# Nanobody design against a hemerythrin-like protein

The target is a hemerythrin-like domain-containing protein from Actinomycetes.

Target sequence: MTTLAQALQQEHVDIDAGIDGEGTMLDAIAALRRHIYLEEELLFPPLREAGMLGPVMVMLLEHGQMWHLMDELEPILREDPADPRIGSLRRDLVAQIEAHNPKEEMILYPQADTALDEESSSELRDFLEAGSMPDGWVCDRA

Starting nanobody, numbered sequentially along the chain: DVQLQESGGGLVQAGGSLRLSCAASGSVFDFFVMGWWRQAPGKEREFVARIGDGGSTALADSVKGRFTISIDSAENTLALQMNRLKPEDTAVYYCFAWTIDLYWGQGTQVTVSS

The two are predicted to dock like this:
Amino acid sequence: MTTLAQALQQEHVDIDAGIDGEGTMLDAIAALRRHIYLEEELLFPPLREAGMLGPVMVMLLEHGQMWHLMDELEPILREDPADPRIGSLRRDLVAQIEAHNPKEEMILYPQADTALDEESSSELRDFLEAGSMPDGWVCDRA
Amino acid sequence: DVQLQESGGGLVQAGGSLRLSCAASGSVFDFFVMGWWRQAPGKEREFVARIGDGGSTALADSVKGRFTISIDSAENTLALQMNRLKPEDTAVYYCFAWTIDLYWGQGTQVTVSS
Repeated sequence: MTTLAQALQQEHVDIDAGIDGEGTMLDAIAALRRHIYLEEELLFPPLREAGMLGPVMVMLLEHGQMWHLMDELEPILREDPADPRIGSLRRDLVAQIEAHNPKEEMILYPQADTALDEESSSELRDFLEAGSMPDGWVCDRA
Repeated sequence: DVQLQESGGGLVQAGGSLRLSCAASGSVFDFFVMGWWRQAPGKEREFVARIGDGGSTALADSVKGRFTISIDSAENTLALQMNRLKPEDTAVYYCFAWTIDLYWGQGTQVTVSS
């Protein structure tokens, strides 16, 4: 049985592969936005209550930085996937992800299996399987 | 920059106890979170325990009831009291601390013989 920590980390693995792949970056960006929604609306509130206020605030700020890069990158990719600006924006996004993800994977995600009550755990697990980000949702610090 | 140094590791027989300490450059109260990870040979790293806001704690299920994490304000250290040690607890134990960035110590070896 997959733990919440394992399931959350697997989404990071899949998103990272999509950012790095040929022709998959738009889908990976959509997946990353959905993943941020999942964290900010379903994961971070109970973690904050469990004593992770400072860490959650750092993650929210970093989500905003990543969100801004995605907002910049997405229209360029849609208009011209060969645009020379894509390379540097991809590198900036990857650098943000590499600084961000280990904090979640090593510190926050392990606590998801111990800090969430049954109702919150079930809600998060259901979202991981089949949930969608509401249209027009924007992360907290965008 | 933050430097973390673990101490207190060693060889102990099963059923015994050890107390690990982690000294930080600067005050231990300047971090949002401090805690411990461990890695046994040939295994993935494993979260052990952390202490966060208001002194709240969380421990991995594998060590609940046996390990206690605390801040020693007089010594300015993070401590991990490990009781009823089992051979499965054999690992290198790493201290971590989080402000904006995440910092790690170099690790201290704990070996539990059967």

All structures and binding effects here are computed estimates, and none has been tested by experiment.

1. F32Y+V33Y+R50L ranks far below the starting design, our first template. Originally, Phe32 and Val33 in CDR1 flank target Pro55, while Arg50 in CDR2 hydrogen-bonds to target Gln111 and the backbone of target Ala50. Leucine cannot make those bonds, and tyrosine at 33 may be too bulky, but the variant cannot be placed reliably, so the cause is uncertain.

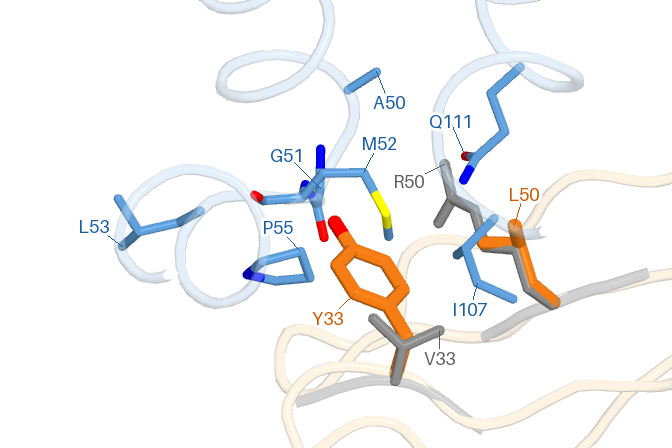
R50L and V33Y overlaid on the template's pose, with old side chains gray, new ones orange and target residues, including Ala50, Pro55 and Gln111, blue. In every panel, a dashed line is a polar contact in that particular model; some don't hold up in repeat predictions, and the text doesn't count them.

2. R50M+G52N makes predicted binding much weaker. Methionine gives up arginine's hydrogen-bonding group, and asparagine adds a side chain where CDR2 only grazes target Gly51 and Met52. With no dependable model of this complex, we cannot blame either change alone.

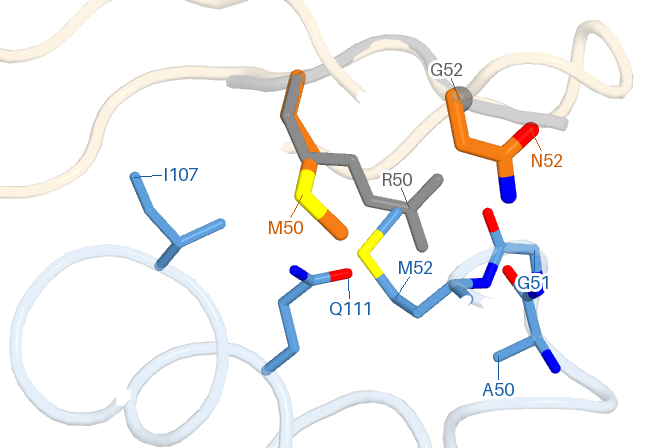
R50M and G52N overlaid on the template's pose, near target Ala50, Gly51, Met52 and Gln111.

3. G52N+T99D ranks higher and becomes the template. Asn52 hydrogen-bonds to the backbone of target Gly51, while the backbone bond from binder Asp53 to that residue disappears. In CDR3, Asp99 only brushes target Val58, as threonine did. The new bond is a plausible source of the gain, though neither change is tested alone.

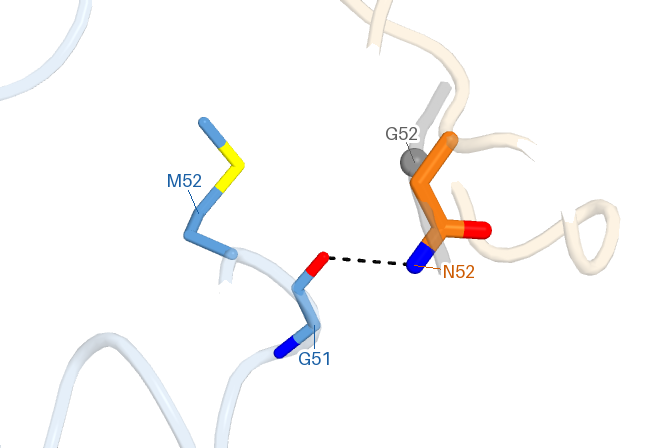
G52N beside target Gly51 and Met52.

4. F32W+D99S+L102I leaves predicted binding about the same, so the template stays. Trp32 covers target Gly54, Pro55 and Val58 just as phenylalanine does, and Ile102 in CDR3 keeps leucine's contacts with target Lys103 and Ile107. Ser99 remains peripheral, and binder Ile100 loses its backbone bond to target Lys103. The larger ring finds no new partners.

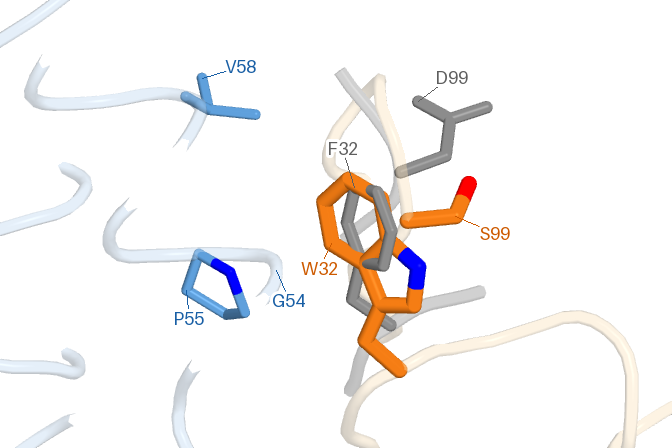
F32W and D99S near target Gly54, Pro55 and Val58.

5. With A58Q+D99I+L102Y, the design ranks far lower and is dropped. In the template, Ala58 in CDR2 and Asp99 hardly reach the target, whereas Leu102 rests against target Lys103 and Ile107. Tyrosine may fit poorly there, but the variant's placement is too uncertain to confirm this.

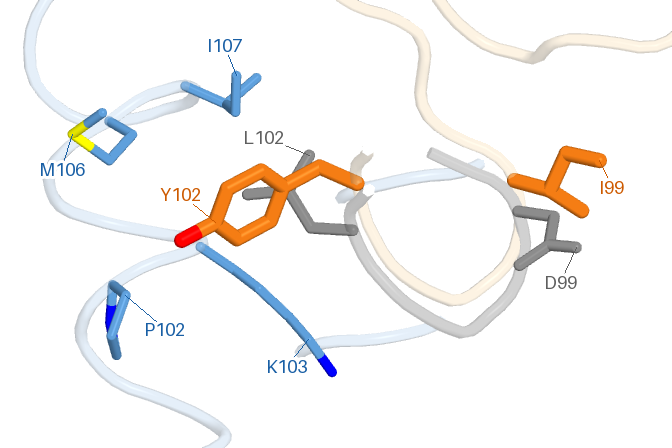
L102Y and D99I, with target Pro102, Lys103, Met106 and Ile107.

6. A58Q+I100Y makes no real difference to the ranking and is not kept. Gln58 only skims target Gln111, Thr114 and Ala115. Tyr100 retains the backbone bond to target Lys103 and lays its ring against target Met57 and Val58, but framework Trp104 loses touch with target Met106. Added contact need not bring a net gain.

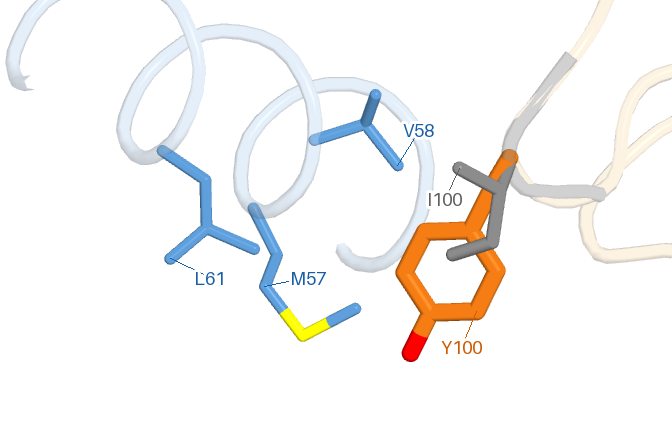
I100Y beside target Met57, Val58 and Leu61.

7. Predicted binding is far weaker with F32L+L102W, and the template stands. The pair removes the ring over target Gly54, Pro55 and Val58 and puts a bulky one beside target Lys103 and Ile107. No trustworthy pose emerges, but together with step 5 this suggests that position 102 has little room for an aromatic residue.

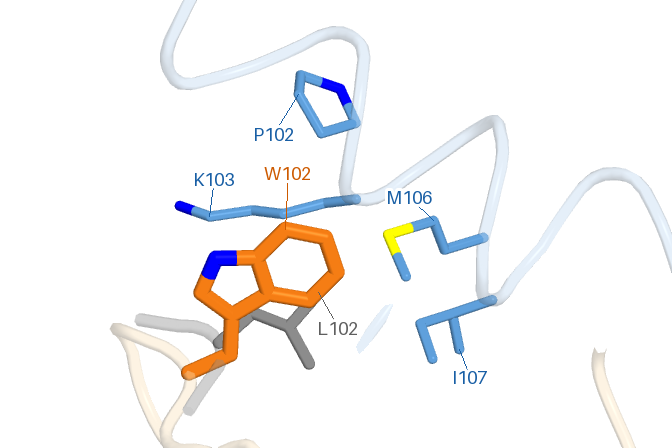
L102W among target Pro102, Lys103, Met106 and Ile107.

8. A58Q+W98M gives stronger predicted binding, and both changes enter the template. In CDR3, Met98 keeps tryptophan's contacts with target Pro55, Lys103 and Ile107, trading target Met59 and Leu108 for Val58. Gln58 now lies against target Gln111 and hydrogen-bonds to target Thr114, while framework Trp37 reaches target Pro110. Since A58Q brought no gain in its step 6 pairing, flexible methionine may be letting the surfaces settle together.

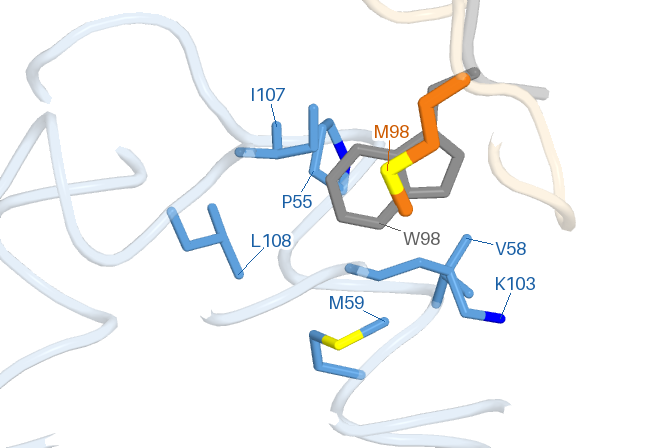
W98M among target Pro55, Val58, Met59, Lys103, Ile107 and Leu108.

9. R50M+G54N+I100Y ranks higher still and is carried forward. Met50 loses arginine's hydrogen bonds but stays against target Met52 and Gln111 and adds hydrophobic contact with target Ile107. In CDR2, Asn54, replacing a glycine with no steady contact, takes over from Asn52 in bonding to the backbone of target Gly51. Tyr100 adds contact with target Val58. R50M was part of a large loss in step 2, so its effect may depend on neighbors such as Gln58, which now bonds to the backbone of target Ala50.

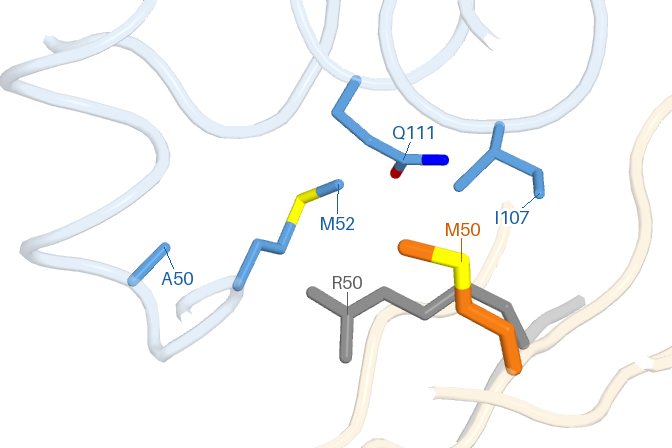
R50M beside target Ala50, Met52, Ile107 and Gln111.

10. D99N+L102G falls far below the template in rank. Asp99 is marginal to the interface, but Leu102 sits against target Pro102, Lys103 and Met106. Glycine removes that packing and makes the loop more flexible, so it is the likelier cause, although no reliable complex is available to check.

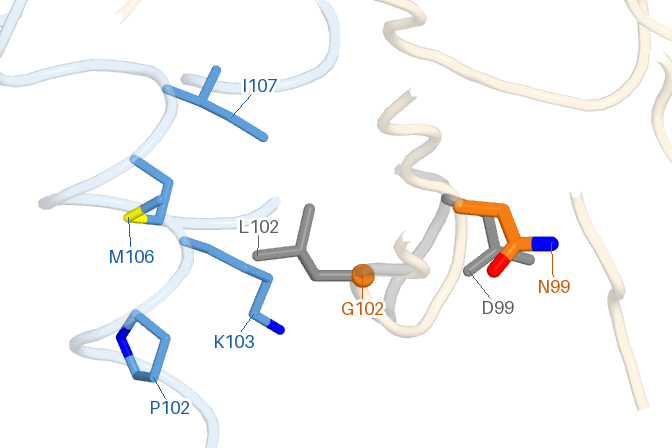
L102G and D99N overlaid on the template's pose, near target Pro102, Lys103, Met106 and Ile107.

11. V33W+F96L weakens predicted binding and is set aside. Trp33 meets target Pro55 and Ile107, as valine already does. At the base of CDR3, Leu96 touches target Met106 instead of phenylalanine's partner, Ile107. Binder Met50 also loses target Ile107, and Asn54 loses its bond to target Gly51, suggesting that the reshaped center disturbs CDR2.

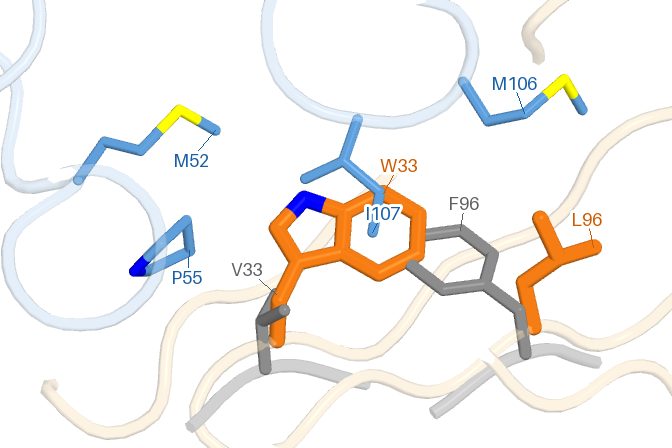
V33W and F96L near target Met52, Pro55, Met106 and Ile107.

12. Reverting with M50R+Q58A yields about the same rank, and the template is retained. Arg50 recovers its bonds to target Ala50 and Gln111, while Ala58 gives up glutamine's bond to target Ala50 and its contact with target Met52. The Arg50/Ala58 and Met50/Gln58 pairs appear to be alternative ways of satisfying one patch.

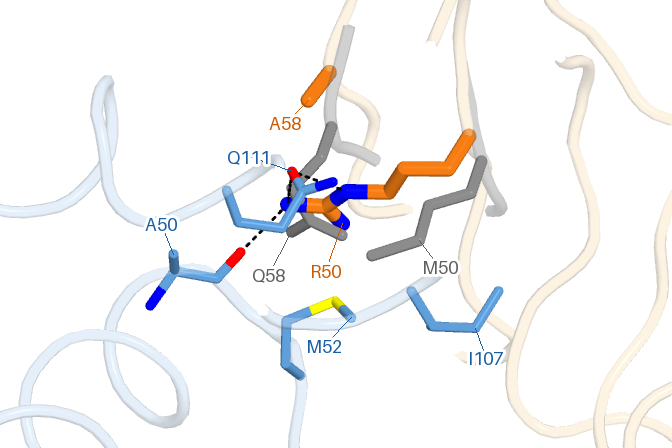
M50R and Q58A near target Ala50, Met52, Ile107 and Gln111.

13. For S56F+Y100V, predicted binding is much weaker, and neither change is kept. In CDR2, Phe56 exchanges serine's bond to the backbone of target Gly51 for contact with target Ala50. Val100 keeps the backbone bond to target Lys103 but no longer reaches target Val58. Either loss could matter, though other hydrogen bonds appear and the contacts do not fully explain so large a drop.

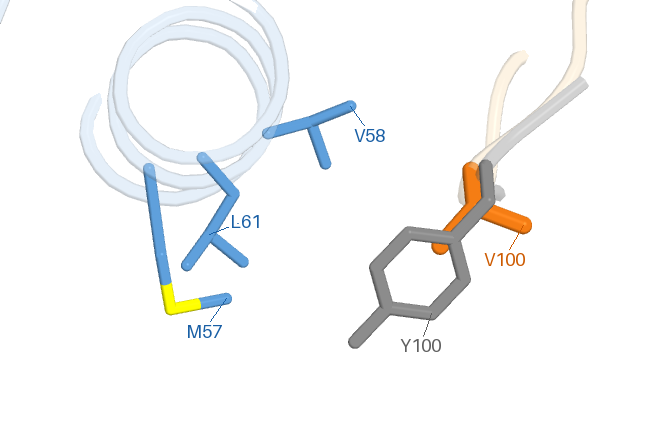
Y100V near target Met57, Val58 and Leu61.

14. F96W+Y100W ranks lower, leaving the template in place. Trp96 keeps phenylalanine's contact with target Ile107. Trp100 retains the backbone bond to target Lys103 and spreads from target Val58 onto Met57 and Leu61. These contacts do not account for the decline, and crowding by the larger rings is only a possibility.

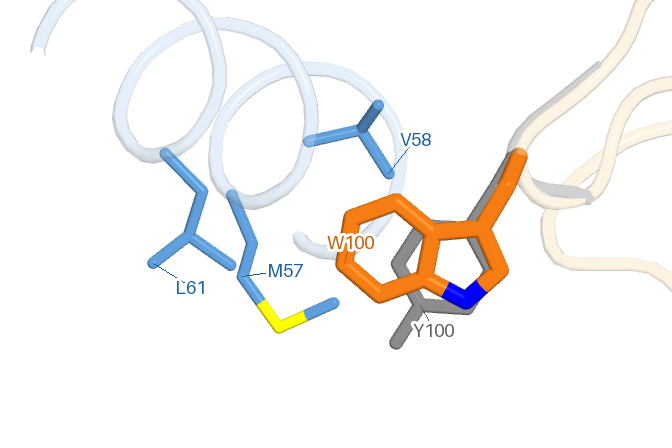
Y100W beside target Met57, Val58 and Leu61.

15. Predicted binding becomes far weaker with F32Q+Q58I+M98L, which is not adopted. Polar Gln32 touches target Gly54 and Pro55 but loses the hydrophobic target residues Met57 and Val58. Leu98 also loses target Val58, and Ile58 cannot make glutamine's bond to target Ala50. Framework Arg45 and Phe47 shed contacts as well, so the loosening seems widespread.

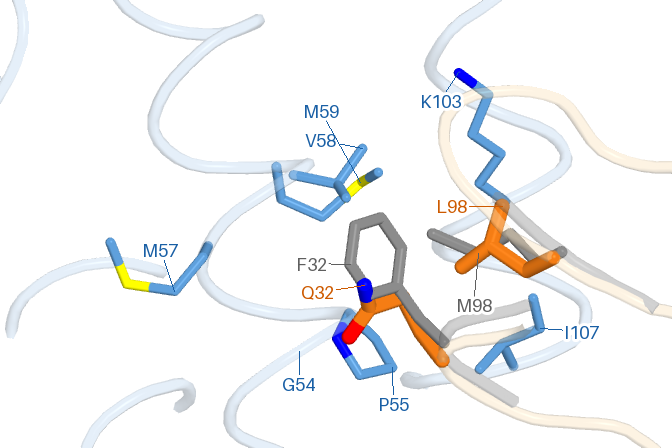
M98L and F32Q near target Gly54, Pro55, Met57, Val58, Lys103 and Ile107.

The best design is the template from step 9, carrying R50M+G52N+G54N+A58Q+W98M+T99D+I100Y. It ranks far above the start, and its interface is modeled with confidence.

Final sequence: DVQLQESGGGLVQAGGSLRLSCAASGSVFDFFVMGWWRQAPGKEREFVAMINDNGSTQLADSVKGRFTISIDSAENTLALQMNRLKPEDTAVYYCFAMDYDLYWGQGTQVTVSS

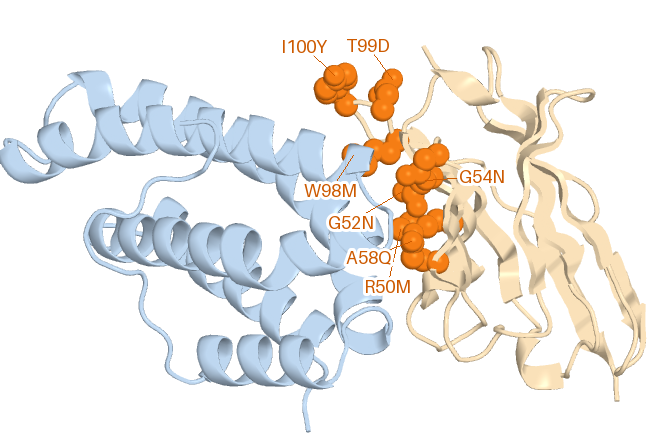
The final complex, with the target pale blue, the binder pale orange and side chains that differ from the start as orange spheres.

For this target, the predictions favor a hydrophobic face across the helices bearing target Pro55, Val58, Met106 and Ile107. On the binder, that means an aromatic residue at 32, compact Val33, Phe96, flexible Met98 and leucine or isoleucine at 102. Tyr100 adds side-chain contact while its backbone bonds to target Lys103. Framework Trp37, Arg45, Phe47 and Trp104 cover target Met106 and Pro110, and were never varied.

Around target Ala50 and Gly51, the predictions favor polar CDR2 side chains that can bond to the backbone: Asn52 or Asn54, Ser56, and either Gln58 with Met50 or Arg50 with Ala58.

They disfavor large rings at binder positions 33 and 102, glycine at 102, loss of the ring at 32, hydrophobic replacements at 56 and 58, and tryptophans at 96 and 100 together. Because every step combines changes, these preferences for individual positions remain inferences.